The target was 5-formyltetrahydrofolate cyclo-ligase from Pseudomonadota, and the binder was a nanobody. All structures and binding effects described here came from calculation, and none was measured.

Target sequence: MGFKLETVENLSEWKKHQRKRLISARENIPEKTHWEWSQAISGNLMQKLPNPQKMIIGIYCPFRGEYDPRSIARYLIQNGATLALPEIIGKDTPLCFREWSIDTPMKNGAYDIPIPVDTQIVRPDAVIIPMVGFDQRGYRLGYGSGFFDRTLASYQRQPLSLGVAFEMQRLEDTYPQAHDIAMHYVITETGNFQTKNY

Starting nanobody: QVQLVESGGGLVQAGGSLRLSCAASGSRLSTYLIGWYRQAPGKQRDFLAVIIPWDKAAYADSVKGRFTISRDNAKNTAYLQMNSLKVEDTAVYYCAARFSLGREDYYWGQGTQVTVSS

In silico complex, binder last:
């Protein structure tokens, strides 16, 4: 045991190490397995979104071996949902969500990050949130910028939060801080569970 | 972690075409935003084009209609097709891999020189 997890510095270092380890492990998943597991996650998500018509659902662009949400995005659009992508407004501000579809034209946005052309900022009814790590209570380990926690905290009525990850990214404890927000559901390739707090 | 190597630069006459390649290793290119940039001597690095994992692209106004970004996920390679080249397109061209919520997290290639002669 190299560090005490009770200090802010030790906890921050532990989280950085876990992020590096878990992202690397996720990136090393063979292509066929990654596809199979992503299809399984999509199927498990559909069970939590059985009637998506007229819902606004936040989705994401995958990064460094994340679950590939392509199949769920197609299913949701085909079944009458409106999708939205998260957008950075500023360094320490909540994300907003901007309406998007797979065929929506893109333009360069803040920080050279593309945003949808001529669509509205929307409030999602549900958000699919990628996780670098997660624990049984539904707390997530993210990339460390705090965007999703700040965003969820900014809503008076939280959207349905659907945390997605591969089962290998399960941790015994993520050591959440006082203001971290647990997901309503955690979905992996092996199944899904409603977190204890909901 | 992703490593990027650009190729395909060289000398070309104005009005000509050139295709740049950006070969990725160490990670799957399909799960990144991929951008192309260029830097002329004494100038800041300029954004040219970006493609998202959903295969939609955005372009700087200066190259829209002349340049096309694309990728081939099976070859783990991104491309910049440059047509109707002008002398002012002379620069070192860089590809970069990006995270859509990572404001300043760039994974750069080494660059490839493009020289457009009149």
């Amino acid at each position: 045991m190299g560090f005490k997890l009770e200090t802010v510095e030790n906890l921050s270092e532990w989280k950085k190490h876990q992020r590096k380890r878990l992202i690397s492990a996720r990136e090393n998943i063979p292509e066929k397995t990654h596809w199979e597991w992503s299809q399984a996650i999509s199927g498990n998500l559909m069970q939590k979104l059985p009637n998506p018509q007229k819902m606004i659902i936040g989705i994401y662009c995958p990064f460094r071996g994340e679950y590939d949400p392509r199949s769920i995005a197609r299913y949701l659009i085909q079944n009458g949902a409106t999708l939205a992508l998260p957008e950075i407004i500023g360094k320490d501000t909540p994300l907003c969500f901007r309406e998007w579809s797979i065929d929506t034209p893109m333009k360069n946005g803040a920080y050279d990050i593309p945003i949808p052309v001529d669509t509205q900022i929307v409030r999602p009814d549900a958000v699919i949130i990628p996780m670098v790590g997660f624990d049984q209570r539904g707390y997530r380990l993210g990339y460390g910028s705090g965007f999703f926690d700040r965003t969820l905290a900014s809503y008076q009525r939280q959207p349905l939060s659907l945390g997605v990850a591969f089962e290998m990214q399960r941790l015994e404890d993520t050591y959440p801080q006082a203001h971290d927000i647990a997901m309503h559901y955690v979905i992996t390739e092996t199944g899904n569970f409603q977190t204890k707090n909901y | 972690q992703v490593q990027l190597v650009e190729s395909g630069g060289g000398l070309v006459q104005a009005g000509g075409s050139l295709r740049l390649s950006c070969a990725a290793s160490g990670s799957r290119l399909s799960t990144y935003l991929i951008g192309w940039y260029r830097q002329a001597p004494g100038k800041q690095r300029d954004f040219l084009a970006v493609i998202i994992p959903w295969d939609k692209a955005a372009y700087a106004d200066s190259v829209k209609g002349r340049f096309t970004i694309s990728r081939d996920n099976a070859k783990n390679t991104a491309y910049l097709q440059m047509n109707s080249l002008k002398v002012e397109d002379t620069a070192v061209y860089y590809c970069a891999a990006r995270f859509s919520l990572g404001r300043e997290d760039y994974y750069w290639g080494q660059g490839t020189q493009v020289t457009v002669s009149s």

Residues are numbered sequentially along each chain, not by an antibody scheme.

The starting design used all three CDR loops. CDR1 lay against target F63 and R64 and reached E27 and E31. CDR2 covered target M106 and P114, with its W54 among target P69, R70 and W100. In CDR3, F99 met target F63 and Y143, while L101 occupied a hydrophobic pocket lined by target P86, I88, L95 and F148. Binder Y37, R98 and Y106 hydrogen-bonded to target D112.

Each round changed the parent, meaning the best design so far. Substitutions always refer to the binder.

## Round 1

R28->T with I52->L gave a large predicted loss. In the parent, R28 had rested against target E31, and I52 against target M106 and P114. Threonine gives up arginine's reach and charge, while leucine branches differently from isoleucine. The variant could not be placed reliably, so the cause stayed open.

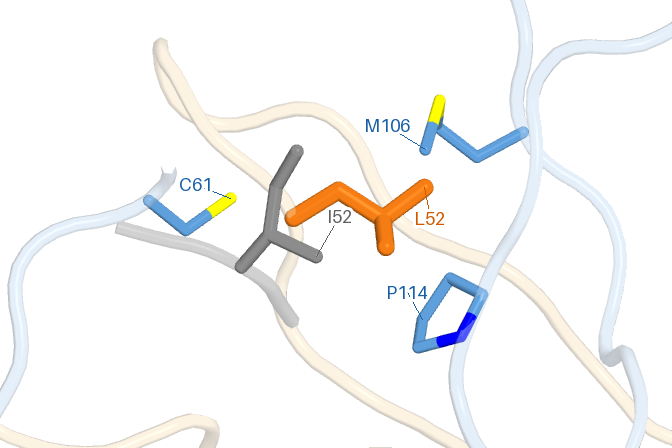
I52->L overlaid on the parent's pose near target C61, M106 and P114, with the old side chain gray, the new one orange and target residues blue. The close-ups each come from a single predicted structure, whose polar contacts are dashed; the description keeps to bonds found in a majority of the models.

## Round 2

R28->D, L101->F and Y106->F were strongly disfavored by the calculation. Aspartate brought negative charge to a position beside target E31, F101 enlarged the pocket residue, and F106 lacked the hydroxyl for bonding to target D112. Without a dependable pose, these possible costs could not be separated.

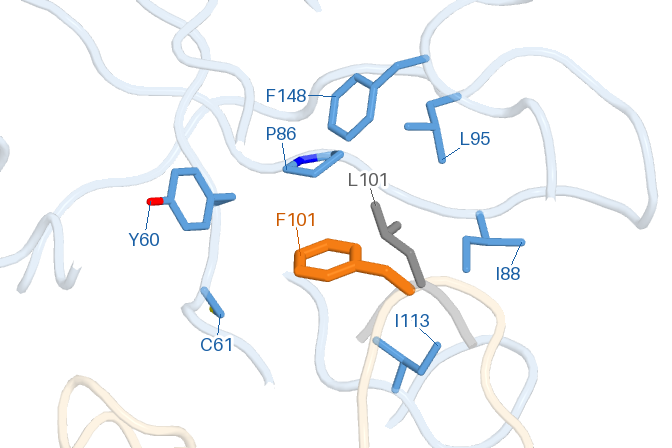
L101->F among target P86, I88, L95 and F148.

## Round 3

With Y32->R, L101->V and R103->K, the nanobody was much less likely to bind, by the model. Y32 had hydrogen-bonded to target E27 and leaned on F63 and R64, while R103 had reached target I88, K91 and Y111. Arginine near target R64 might be repelled, and valine might underfill the pocket, but no trustworthy complex emerged to check either idea.

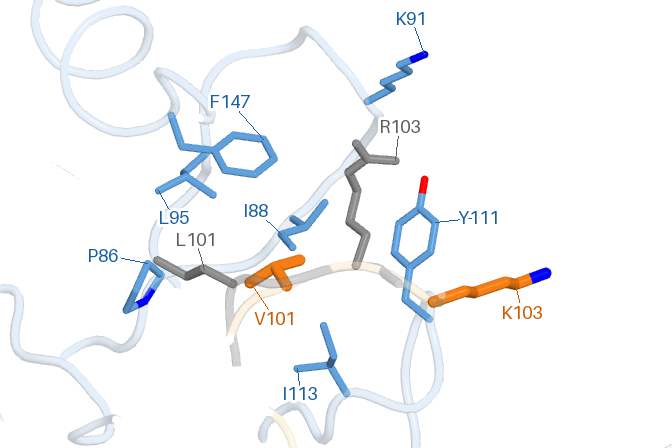
L101->V and R103->K overlaid on the parent's pose near target I88, K91, L95 and Y111.

## Round 4

The variant carrying F99->I and S100->Y was predicted to bind more weakly. I99 kept contact with target F63 but lost Y143. Y100 pressed against target C61 and I113, which serine had only grazed. Elsewhere, binder Y32 traded its hydrogen bond to target E27 for one to R64, and binder F47 left target D112. The added bulk may have unsettled neighboring contacts.

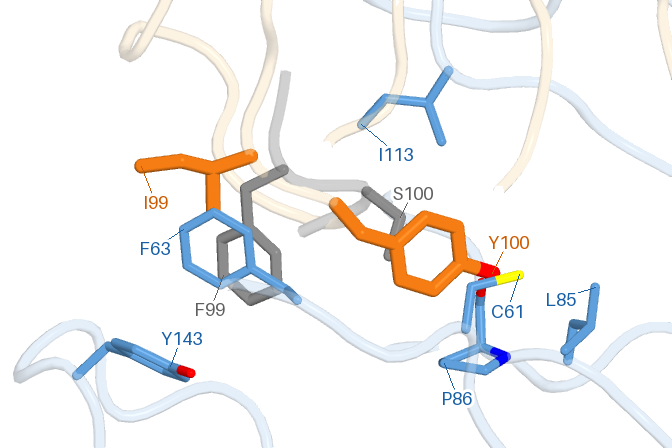
S100->Y and F99->I beside target C61, F63, I113 and Y143.

## Round 5

R28->I and R103->Q produced a predicted loss. I28 gave up target E31, and Q103 left target I88, K91 and Y111, only brushing Y143 and S145. Binder T31 also lost a hydrogen bond to the target R64 backbone. New CDR2 contacts with target C61 and F63 apparently did not compensate.

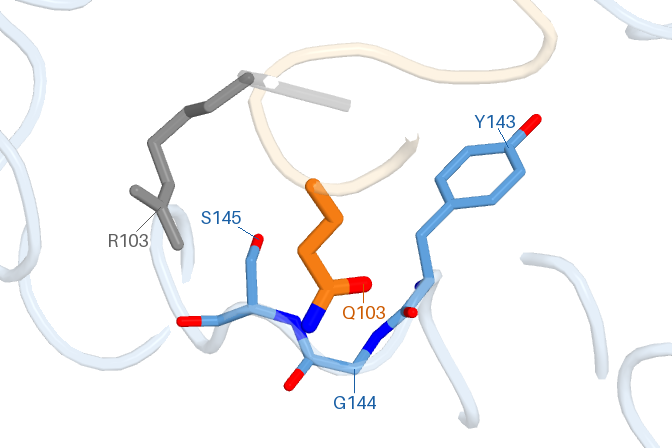
R103->Q near target Y143, G144 and S145, with the parent overlaid on the new pose.

## Round 6

The calculation heavily disfavored Y32->F, V50->P and A58->V, and left the binding position uncertain. Phenylalanine could not keep Y32's hydrogen bond to target E27. V50 and A58 had touched target P114 and K107, respectively. Proline may have distorted the binder's strand, and valine may have crowded the contact.

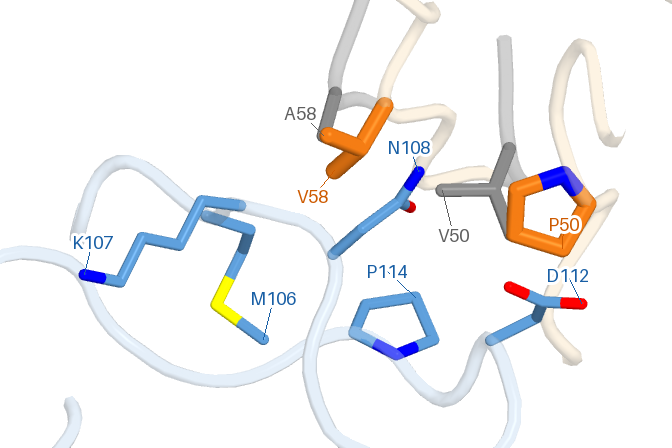
A58->V and V50->P near target M106, K107, N108 and P114.

## Round 7

A large predicted loss followed A57->D, R98->K and Y106->H. A57 had scarcely met the target, but R98 had bonded to the backbone of target Y111 and D112, and Y106 to D112. The shorter replacements may have missed those partners, although no reliable pose was available to show it.

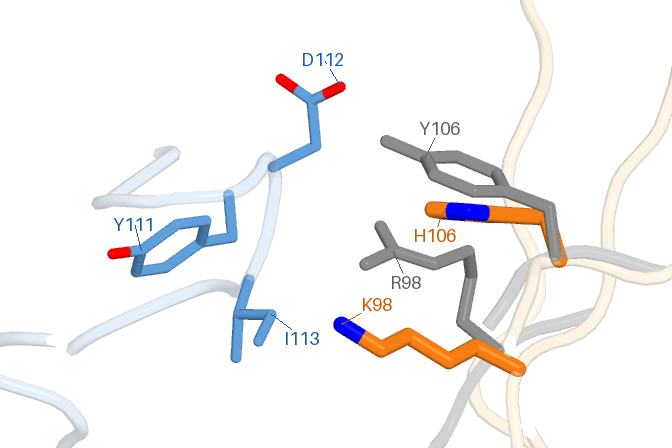
R98->K and Y106->H overlaid on the parent's pose near target Y111, D112 and I113.

## Round 8

F99->W with S100->A was predicted to bind more tightly, and this variant became the parent. W99 kept target F63 and Y143, perhaps covering them better with its larger ring. A100, like serine, only grazed target C61, I88 and I113, but brought no hydroxyl into these nonpolar surroundings. Binder Y37 and Y106 lost their hydrogen bonds to target D112, so the contacts alone did not explain the gain.

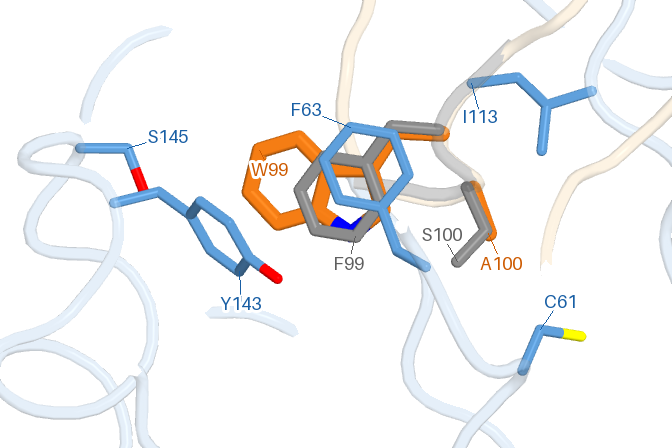
F99->W and S100->A near target C61, F63, I113 and Y143.

## Round 9

W99->Y, L101->F and Y106->R made the design far less likely to bind, by the model. R106 formed a salt bridge with target D112, but Y99 lost target Y143 and F101 lacked leucine's contact with target F148. Binder S27 and T31 also lost contacts. Poorer seating of CDR1 and CDR3 may have outweighed the new charge pair.

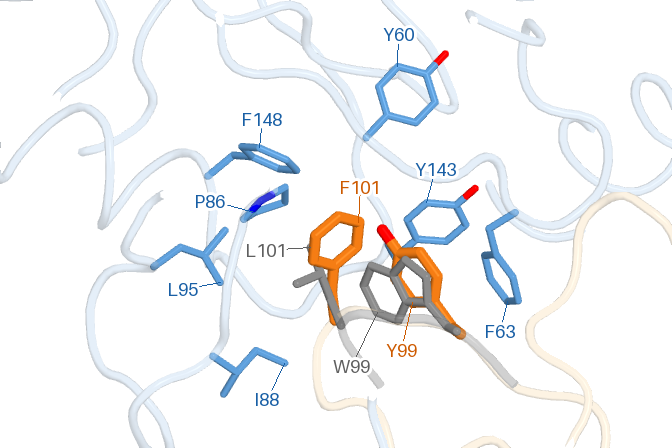
L101->F and W99->Y near target F63, I88, L95, Y143 and F148.

## Round 10

The calculation favored K56->M, L101->F and R103->L, which were all carried forward. M56 kept target M106 and exchanged D103 for W100, a suitable neighbor for a nonpolar chain. This time F101 reached target Y143, F147 and F148 as well as I88 and L95, and its backbone bonded to target S145. L103 lost a hydrogen bond to target Y111 but still touched it and K91, and added F147. The leucine may have helped phenylalanine settle, though neither was tested alone.

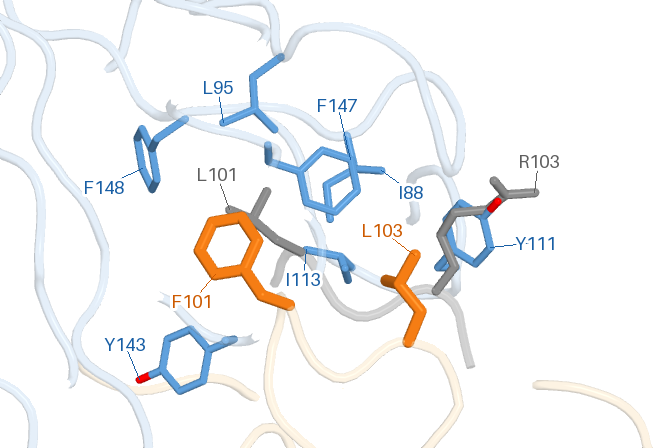
L101->F and R103->L among target I88, L95, Y111, F147 and F148.

## Round 11

L29->I, T31->S and W99->T left predicted binding about the same, and the parent was retained. Position 29 made no lasting target contact with either side chain. S31 preserved the backbone hydrogen bond with target R64 and added a bond to E27. T99 stayed against target R64 but lost F63 and Y143. Either S31 offset that loss or the ring mattered little in this parent.

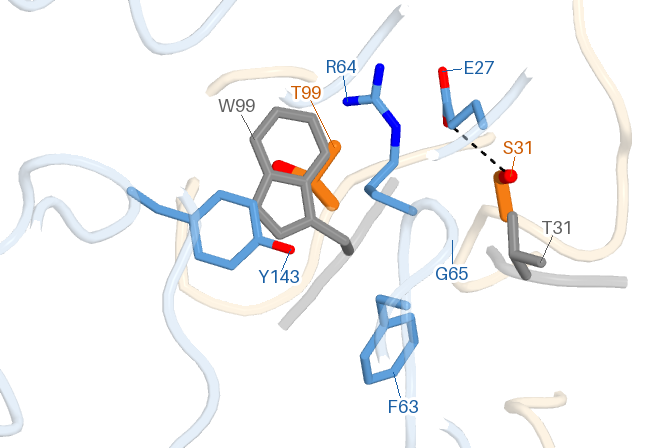
T31->S and W99->T near target E27, F63, R64 and Y143.

## Round 12

R28->Q, M56->D and A58->R brought a steep predicted loss, with no dependable pose. R28 had been bonding to the backbone of target I29. M56 had lain against target W100 and M106, a poor setting for a carboxylate. A58 had sat by target K107, N108 and P114, where arginine could add crowding and repulsion. Any of these might have contributed.

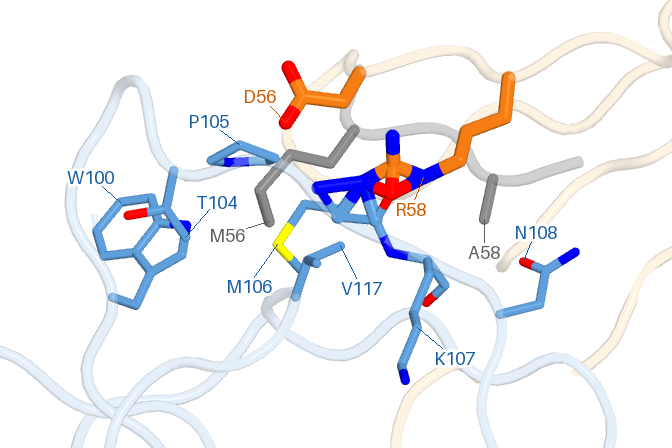
A58->R and M56->D near target W100, M106, K107 and N108.

## Round 13

With R28->E, A57->N and R98->M, the nanobody was predicted to bind much more weakly. Neither E28 nor N57 held a target contact, and M98 only skimmed target F63. The arginines' hydrogen bonds to the backbone of target I29 and Y111 disappeared, which may explain why the pose shifted. Binder F101 also left target F147, and binder E104 lost a salt bridge with target K91.

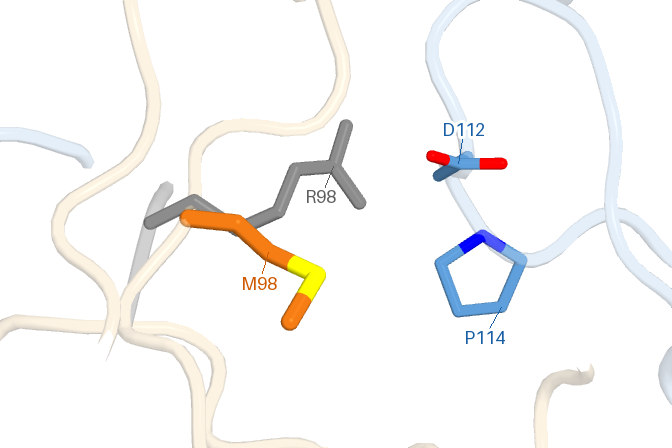
R98->M near target D112 and P114, with the parent overlaid on the new pose.

## Round 14

R98->Y, W99->Y and Y106->R gave a predicted gain and formed the new parent. Y98 lay against target D112 and bonded to its backbone. R106 made a salt bridge with D112 and took over R98's bond to the target Y111 backbone. Y99 kept target F63, R64 and Y143 while adding a hydrogen bond to R64. Y99 and R106 had both appeared in the disfavored round 9 variant, so their value seemed to depend on other residues, possibly Y98 or L103.

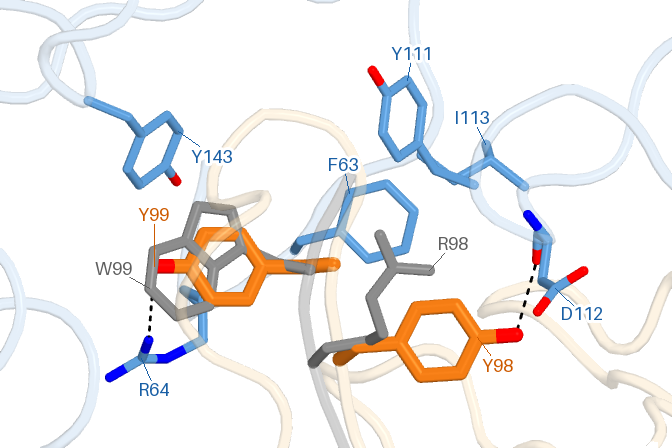
W99->Y and R98->Y near target F63, R64, Y111, D112 and Y143.

## Round 15

P53->M and W54->V were sharply disfavored by the calculation. M53 left target F63 for P69 and R70. V54 touched target D68 and R70 but lost tryptophan's contacts with C61, P62, P69 and W100. The pose shifted, and binder Y32 came away from target R64. Valine was probably too small for the site, and losing proline may have loosened the loop.

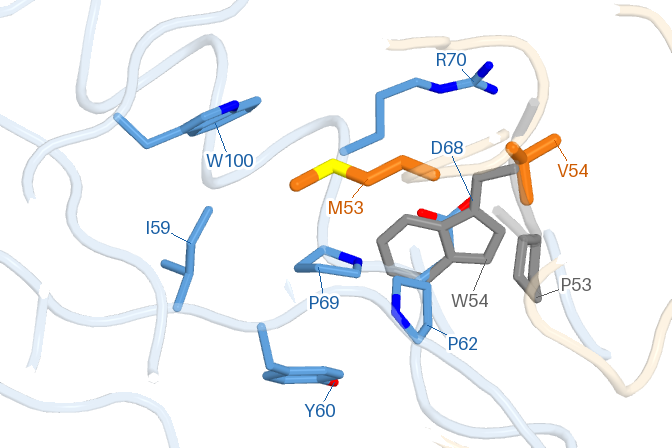
W54->V and P53->M near target P62, D68, P69, R70 and W100, with the parent overlaid on the new pose.

## The final design

The round 14 variant was best overall, with a confidently modelled interface and far stronger predicted binding than the start. It carried K56->M, R98->Y, F99->Y, S100->A, L101->F, R103->L and Y106->R.

Final nanobody: QVQLVESGGGLVQAGGSLRLSCAASGSRLSTYLIGWYRQAPGKQRDFLAVIIPWDMAAYADSVKGRFTISRDNAKNTAYLQMNSLKVEDTAVYYCAAYYAFGLEDRYWGQGTQVTVSS

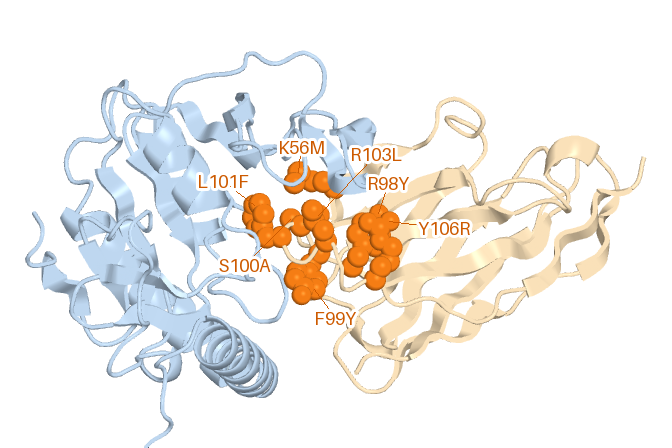
The final complex, with the target pale blue, the binder pale orange and side chains that differ from the start as orange spheres.

## What this target wants

The predictions favored hydrophobic coverage supported by well-placed polar contacts, though substitutions always came in groups and individual credit remained uncertain. Binder F101 suited the pocket of target P86, I88, L95, F147 and F148 when accompanied by L103 and M56. In CDR2, the favored designs kept P53 and the large W54 ring near target P69, R70 and W100, with nonpolar V50, I52 and A58 around target P114.

Around target Y111 and D112, the calculation preferred hydrogen-bond donors and positive charge, supplied by binder Y37, Y98 and R106. Binder T31 and Y32 held target R64, helped by Y99. Small A100 fitted beside target F63 and I113. An aromatic at binder position 99 featured in every gain, although threonine was tolerated in one combination.

The predictions argued against bulk at binder positions 58 and 100, aspartate at 56, and replacing the P53 and W54 pair. Every variant lacking binder R28 was also disfavored, so it is best kept, even though its own contribution was never isolated.